# Substitutions in a nanobody against a Paraprevotella acyltransferase

A leucine on a strand of the target, an acyltransferase from Paraprevotella, lay within reach of all three CDRs of the starting nanobody (VHH).

Target sequence: MLSIGNDCTFSSTIIDVRKSVAIGNGCTFEDGVVIIDSDAHSLDFRDRRISEKDEANKINAAILIGDNVHVCIGSLILKGVTIGNNVRIGPYAVVTKSIPDNCVVEGNPARRTGYV

Starting nanobody: QVQLQESGGGLVQAGGSLRLSCAASGHTSSINFVGWFRQAPGKEREFVGAISWTLPYTSYADSVKDRFTISRDNAKNTVYLEMNNLKPEDTAVYYCAAKEGLDSYLERESDYDYWGQGTQVTVSS

Here is the predicted structure of the unmutated complex.
């Protein structure tokens, strides 16, 4: 399921949804941004002791993005991440962990470098 | 410290409706998600659905997704589970749970930090 709020701008963005992506209002996604809520493969097909429900939860997890988020060119947002309000994600960042409100994050993996 | 109190359980005939409430108290500003779980006699506790405390997001187990609705009233620190078209297989103790973590992994008991005591829902034929 994909939901997008009002006043968002997308420039050559890929949103690959297996479970759910929810985006709030006033967000900007620059060229080459990729949002993917899955690993594209089963993570641990060799571990037969894990239930199919547990396996699905490991390879797919929702991405939740709040209001007024700016995602700069080429950045990647991965499964299970919640991004708060008023967040700036720097160029070519790889976001693997959730980001609280009012943060600036950069790098691969993305780390907080400032506040908005 | 967050405390959760479920209410609204009871006996209802098949095809009926029931609305459960989960009232949160204490340090409720730390909550990011509220989930509903249920446990039928002799079964493992299973995920029913979840709602974000701050974002417009709900998630449901496939078995309930067309019949159950989760909503919230942040002014009352309360989450609701509205159950429609109830079936005997919905008979269970229903629990609400609160999660402080920001990540969106919501379907396992271990994802949640605080739990209510449960309320019994019984659906008769």
């Amino acid at each position: 399921m994909l939901s997008i709020g009002n006043d968002c701008t997308f420039s050559s963005t890929i949103i690959d949804v297996r479970k759910s992506v929810a985006i709030g209002n006033g967000c900007t996604f620059e060229d080459g941004v990729v949002i993917i809520d899955s690993d594209a493969h089963s993570l641990d097909f060799r571990d037969r002791r894990i239930s199919e429900k547990d396996e699905a939860n490991k390879i797919n997890a929702a991405i939740l993005i709040g209001d007024n988020v700016h995602v700069c060119i080429g950045s990647l947002i991965l499964k299970g991440v919640t991004i708060g309000n008023n967040v700036r994600i720097g160029p070519y960042a790889v976001v693997t962990k959730s980001i609280p409100d009012n943060c600036v994050v950069e790098g691969n993996p993305a780390r907080r470098t400032g506040y908005v | 410290q967050v405390q959760l109190q479920e209410s609204g359980g009871g006996l209802v005939q098949a095809g009926g409706s029931l609305r459960l409430s989960c009232a949160a108290s204490g340090h409720t500003s730390s909550i990011n998600f509220v989930g509903w779980f249920r446990q039928a006699p002799g079964k493992e506790r299973e995920f029913v659905g979840a709602i974000s405390w701050t974002l417009p997001y709900t998630s449901y187990a496939d078995s309930v997704k067309d019949r159950f609705t989760i909503s919230r009233d942040n002014a009352k620190n309360t989450v609701y589970l509205e159950m429609n078209n109830l079936k005997p297989e919905d008979t269970a103790v229903y629990y609400c749970a609160a999660k402080e973590g920001l990540d969106s992994y919501l379907e396992r008991e271990s994802d949640y930090d605080y739990w209510g005591q449960g309320t019994q829902v019984t659906v008769s034929s």

Residues are numbered sequentially along each chain, not by an antibody scheme. All structures and effects were computed rather than measured, with each outcome coming from a comparison of predicted interfaces.

That leucine, L64, was met by binder F33 in CDR1 and by L55 and Y57 in CDR2, with Y57 also reaching target S20 and A62. In CDR3, S104 lay against target A62, L64 and G80, and L102 against S98. Binder Y105 covered target A61 and G80, and E107 formed a salt bridge with target K19. Each candidate was made from, and compared with, the working design, meaning the best one so far.

## S104->R

The substitution S104->R ranked far lower than the starting design. This CDR3 serine had fitted among target A62, L64 and G80, hydrogen bonding to the backbone of A62 and pairing its own backbone with that of G80. With arginine, no reliable binding pose emerged. A long, charged side chain probably could not be housed where a small polar one had sat so close to the target's main chain.

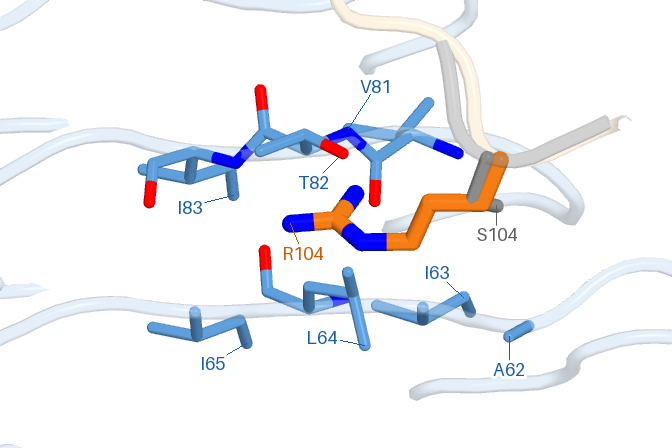
S104->R overlaid on the earlier pose near target A62, L64 and T82, with the old side chain gray, the new one orange and target residues blue. The close-ups each come from a single predicted structure, whose polar contacts are dashed; the text goes by what most predictions agree on, which may be fewer bonds.

## V34->M

With V34->M, predicted affinity was essentially unchanged. Neither valine nor methionine at this CDR1 position kept up contact with the target, so one hydrophobic residue had replaced another outside the interface. The starting design was retained.

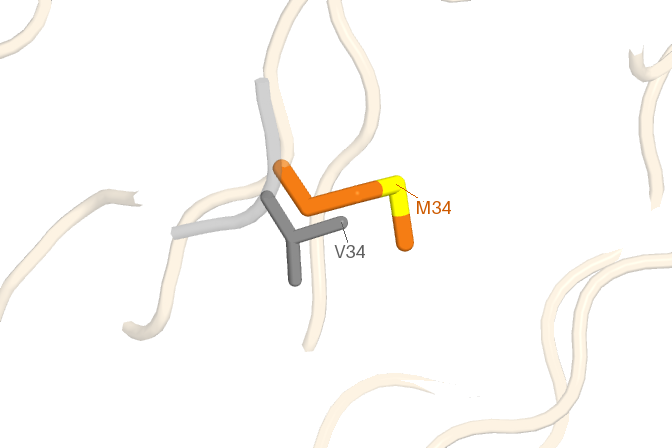
V34->M, with no target residue near enough to be drawn.

## F33->L and Y57->T

Together, F33->L and Y57->T were predicted to impair binding severely. Binder F33 had rested on target L64, and Y57 had spanned S20, A62 and L64, but the candidate could not be placed with confidence. Removing both rings plausibly stripped too much cover from the target's leucine, although the loss could not be assigned to either substitution alone.

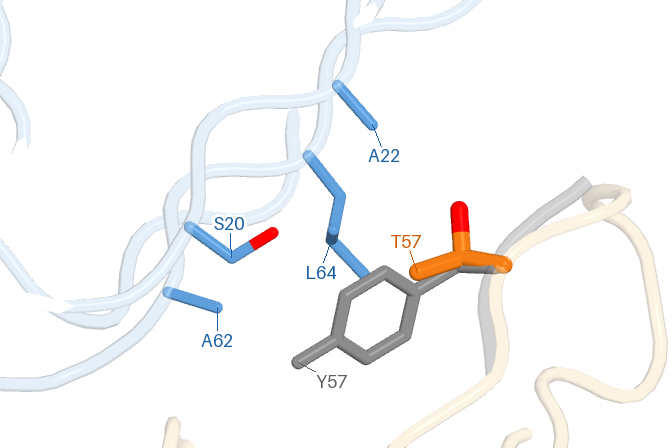
Y57->T overlaid on the earlier pose beside target S20, A22, A62 and L64.

## S104->L

Predicted affinity fell sharply with S104->L. The model gave no dependable pose to replace the serine's fit against target A62, L64 and G80. Leucine might seem suited to such nonpolar neighbours, but it is bulkier and lacks a hydroxyl. Because it carries no charge, the result suggested that size or lost hydrogen bonding was enough to explain the intolerance here.

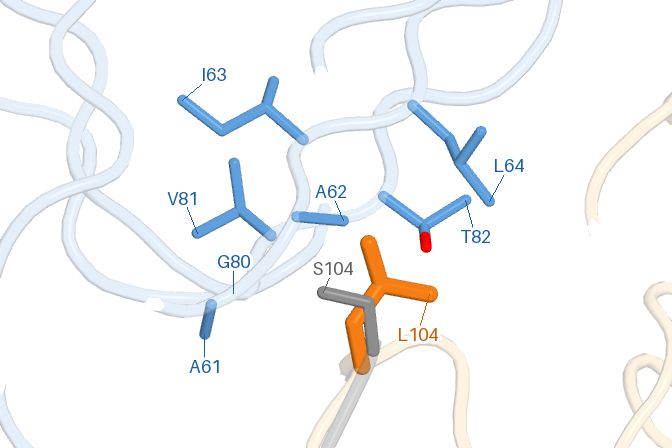
S104->L among target A62, L64, G80 and T82.

## N32->Y

The candidate carrying N32->Y ranked higher and became the working design. Neither residue at this CDR1 position made lasting contact with the target, and the differences appeared in CDR3. Binder L102 gained side-chain contact with target T82, while S104 gained a hydrogen bond to T82 and lost the one to the backbone of A62. The tyrosine may have acted indirectly, by adjusting how the loops sat.

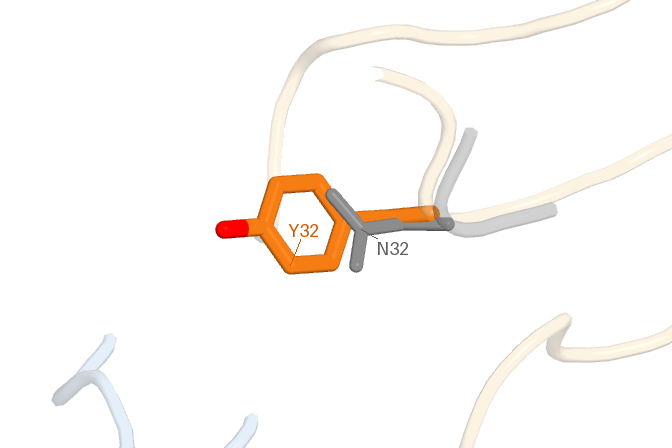
N32->Y, with no target residue within drawing range.

## Y105->F

Y105->F left the ranking about where it was. In the working design, this CDR3 tyrosine lay over target I59, A61 and G80. Phenylalanine preserved those contacts and also reached K79, which suggested that the ring did the useful work and the hydroxyl was dispensable. With no clear gain, tyrosine was kept.

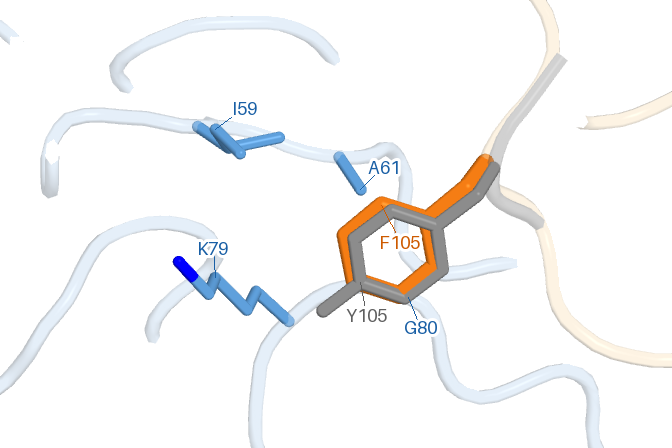
Y105->F beside target I59, A61, K79 and G80.

## S104->Y and Y105->V

Combining S104->Y with Y105->V was predicted to weaken binding greatly. Binder S104 had been hydrogen bonded to target G80 and T82, with Y105 covering I59, A61 and G80, and the candidate yielded no trustworthy pose. It put a large ring in the serine's confined position while removing one from the neighbouring loop surface. Either could have been harmful, though the earlier results at 104 made crowding a likely contributor.

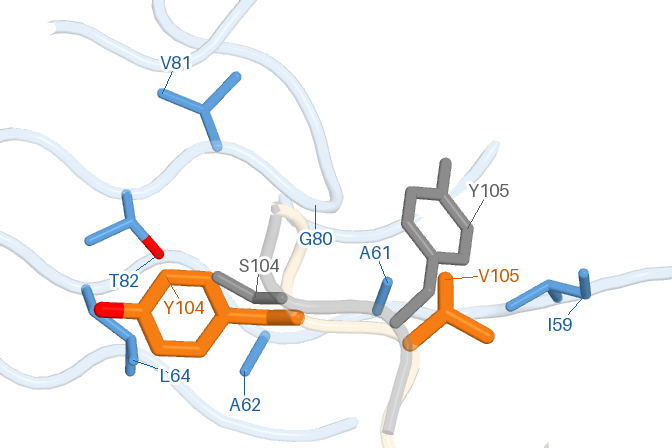
S104->Y and Y105->V overlaid on the earlier pose near target I59, A61, L64, G80 and T82.

## W53->L

Predicted affinity rose with W53->L, which was carried forward alongside N32->Y. Neither tryptophan nor leucine at this CDR2 position engaged the target consistently. The only new contact was between binder Y105 and target K79, and a similar one had brought no benefit with Y105->F. The contacts therefore left the gain largely unexplained.

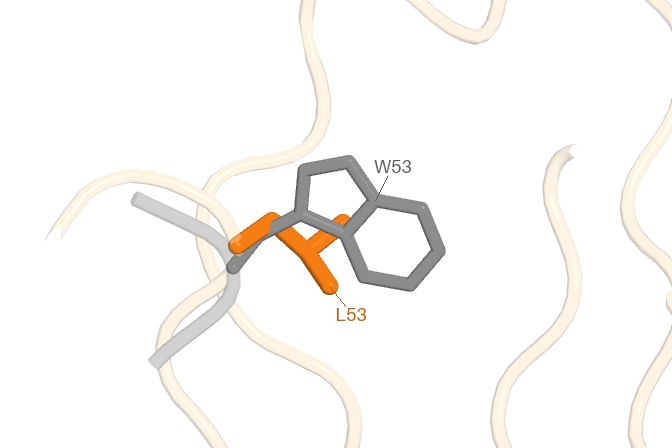
W53->L, with no target residue close enough to appear.

## L102->Y and D103->Y

The pair L102->Y and D103->Y ranked far worse than the working design. In CDR3, L102 had lain against target T82 and S98, with its backbone hydrogen bonded to T82, whereas D103 only grazed G80, T82 and S98. The candidate's placement was too uncertain to interpret. Adjacent tyrosines may have crowded or reshaped this closely fitted stretch, but their effects were not separated.

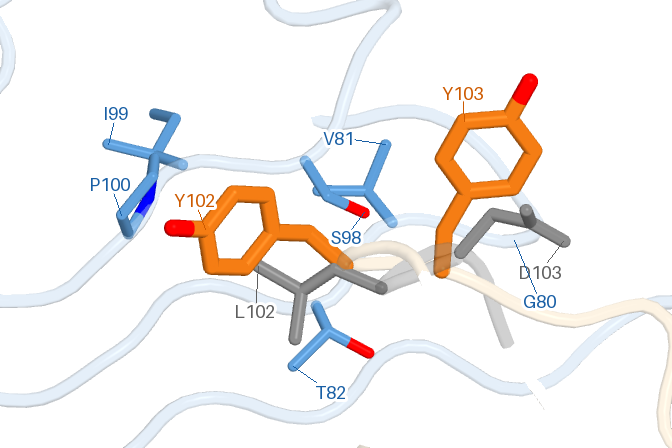
L102->Y and D103->Y overlaid on the earlier pose near target G80, T82, S98 and P100.

## Y57->D

Y57->D was predicted to impair binding markedly. The CDR2 tyrosine had been in contact with target L64, and with aspartate the model found no convincing pose. A short carboxylate offers little surface to a leucine and is costly to remove from water. The outcome supported a role for the ring at 57 even with F33 intact.

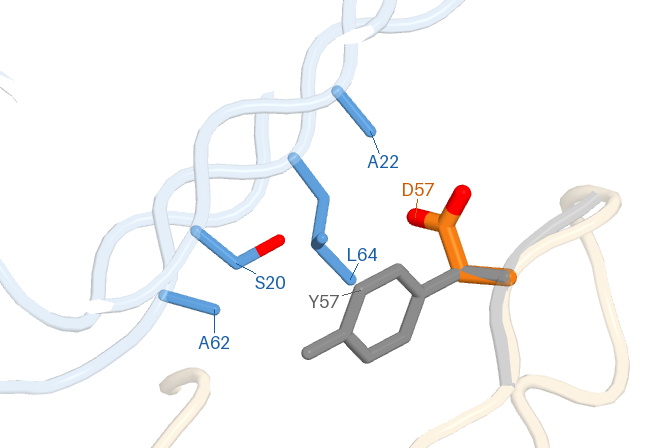
Y57->D overlaid on the earlier pose beside target S20, A22, A62 and L64.

## V34->M and G101->S

Introduced together, V34->M and G101->S were predicted to strengthen binding, and both entered the working design. Neither CDR1 position 34 nor CDR3 position 101 had persistent target contact before or after. Replacing glycine can restrict a loop's flexibility, which might have steadied the neighbouring L102. However, V34->M had been neutral only in an earlier background and G101->S was never tested alone, so the gain belonged to the pair.

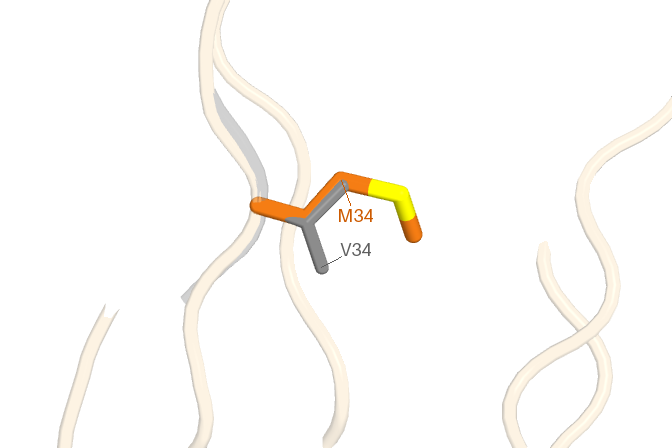
V34->M from this pair, with no target residue near enough to be shown.

## Y105->M

The candidate with Y105->M ranked lower. Binder Y105 had covered target I59, A61 and G80, whereas methionine retained only A61. Hydrophobicity alone thus seemed insufficient, and a flexible chain appeared to cover this patch less well than the flat ring of tyrosine or phenylalanine.

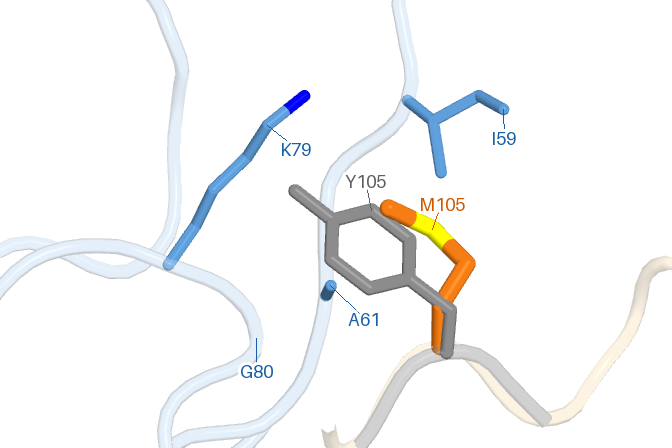
Y105->M beside target I59, A61, K79 and G80.

## Y57->R

With Y57->R, predicted affinity dropped steeply. Binder Y57 had by then settled against target S20, A22 and L64, and the arginine candidate had no well-defined pose. Charges of both signs had now fared badly here, consistent with a largely nonpolar strand surface that prefers a neutral ring.

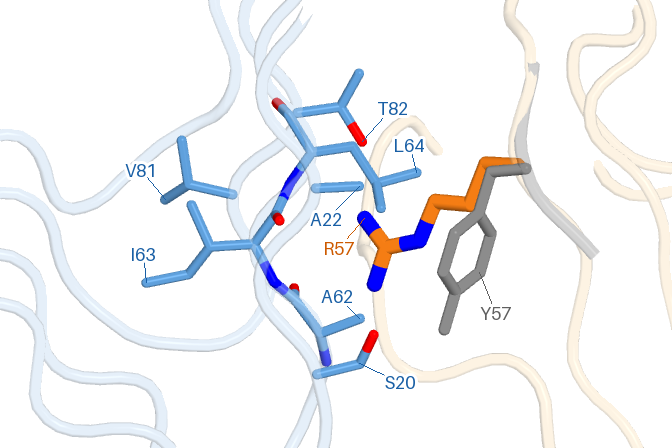
Y57->R overlaid on the earlier pose near target S20, A22, A62 and L64.

## Y105->R

Y105->R ranked far worse than the working design. Like methionine, arginine kept contact with target A61 but lost I59 and G80. It also brought a positive charge close to target K79. Repulsion added to the missing ring would explain why the penalty was large here and more moderate with methionine.

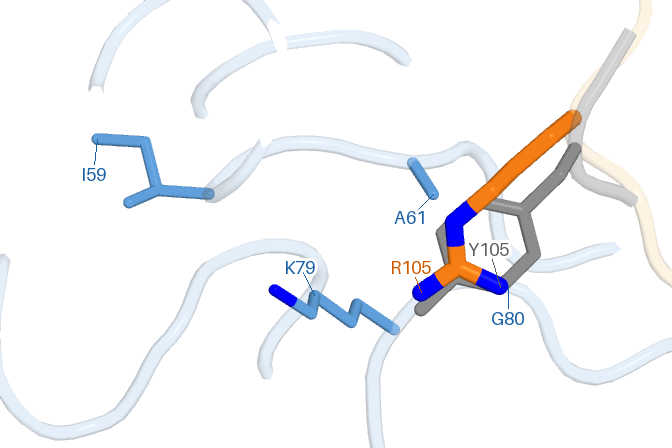
Y105->R beside target I59, A61, K79 and G80.

## L55->R and S104->G

L55->R with S104->G was predicted to weaken binding drastically. In CDR2, L55 had rested on target L64 and G66, while S104 in CDR3 had fitted against A62, L64 and G80 and hydrogen bonded to T82. No credible pose remained. Arginine placed charge at a nonpolar contact, and glycine removed the serine's hydroxyl and may have loosened the loop. Either or both could have been responsible.

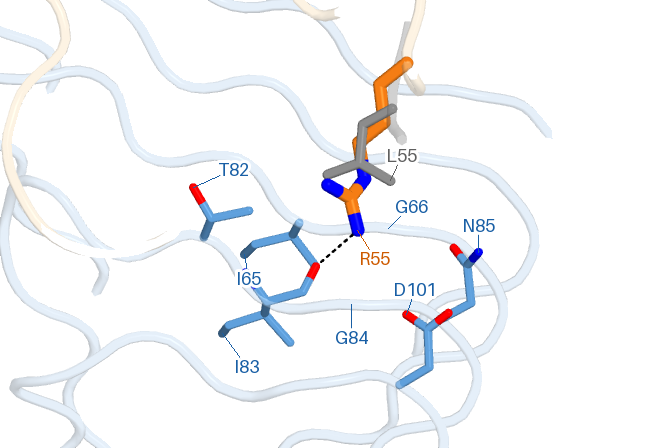
L55->R near target I65, G66, T82, N85 and D101.

## The resulting design

The best design overall carried N32->Y, V34->M, W53->L and G101->S. It ranked far higher than the start, and its interface was predicted with confidence.

Final nanobody: QVQLQESGGGLVQAGGSLRLSCAASGHTSSIYFMGWFRQAPGKEREFVGAISLTLPYTSYADSVKDRFTISRDNAKNTVYLEMNNLKPEDTAVYYCAAKESLDSYLERESDYDYWGQGTQVTVSS

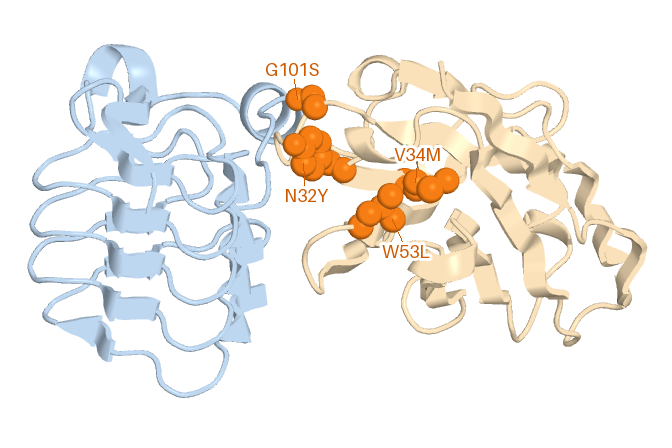
The whole final complex, with the target pale blue, the binder pale orange and the side chains that differ from the start as orange spheres.

## What the target asks of a binder

The predictions favored nonpolar cover for target L64, supplied by binder F33, L55 and Y57. The evidence was clearest for a neutral ring at 57, since F33 and L55 were changed only in pairs. In CDR3, they favored the small, polar S104, which paired its backbone with target G80 and hydrogen bonded to T82. Position 105 called for tyrosine or phenylalanine over target I59, A61 and G80. Binder L102 contributed side-chain contact and backbone hydrogen bonds at target T82 and S98. The salt bridge from binder E107 to target K19 was present at both start and finish, but was never tested.

The predictions argued against bulk at 104, charge at 57, paired tyrosines at 102 and 103, and a flexible side chain at 105, especially a positive one near target K79. Every predicted gain came from positions without steady target contact, so the favored course was to preserve the contacting side chains and vary the loop residues around them.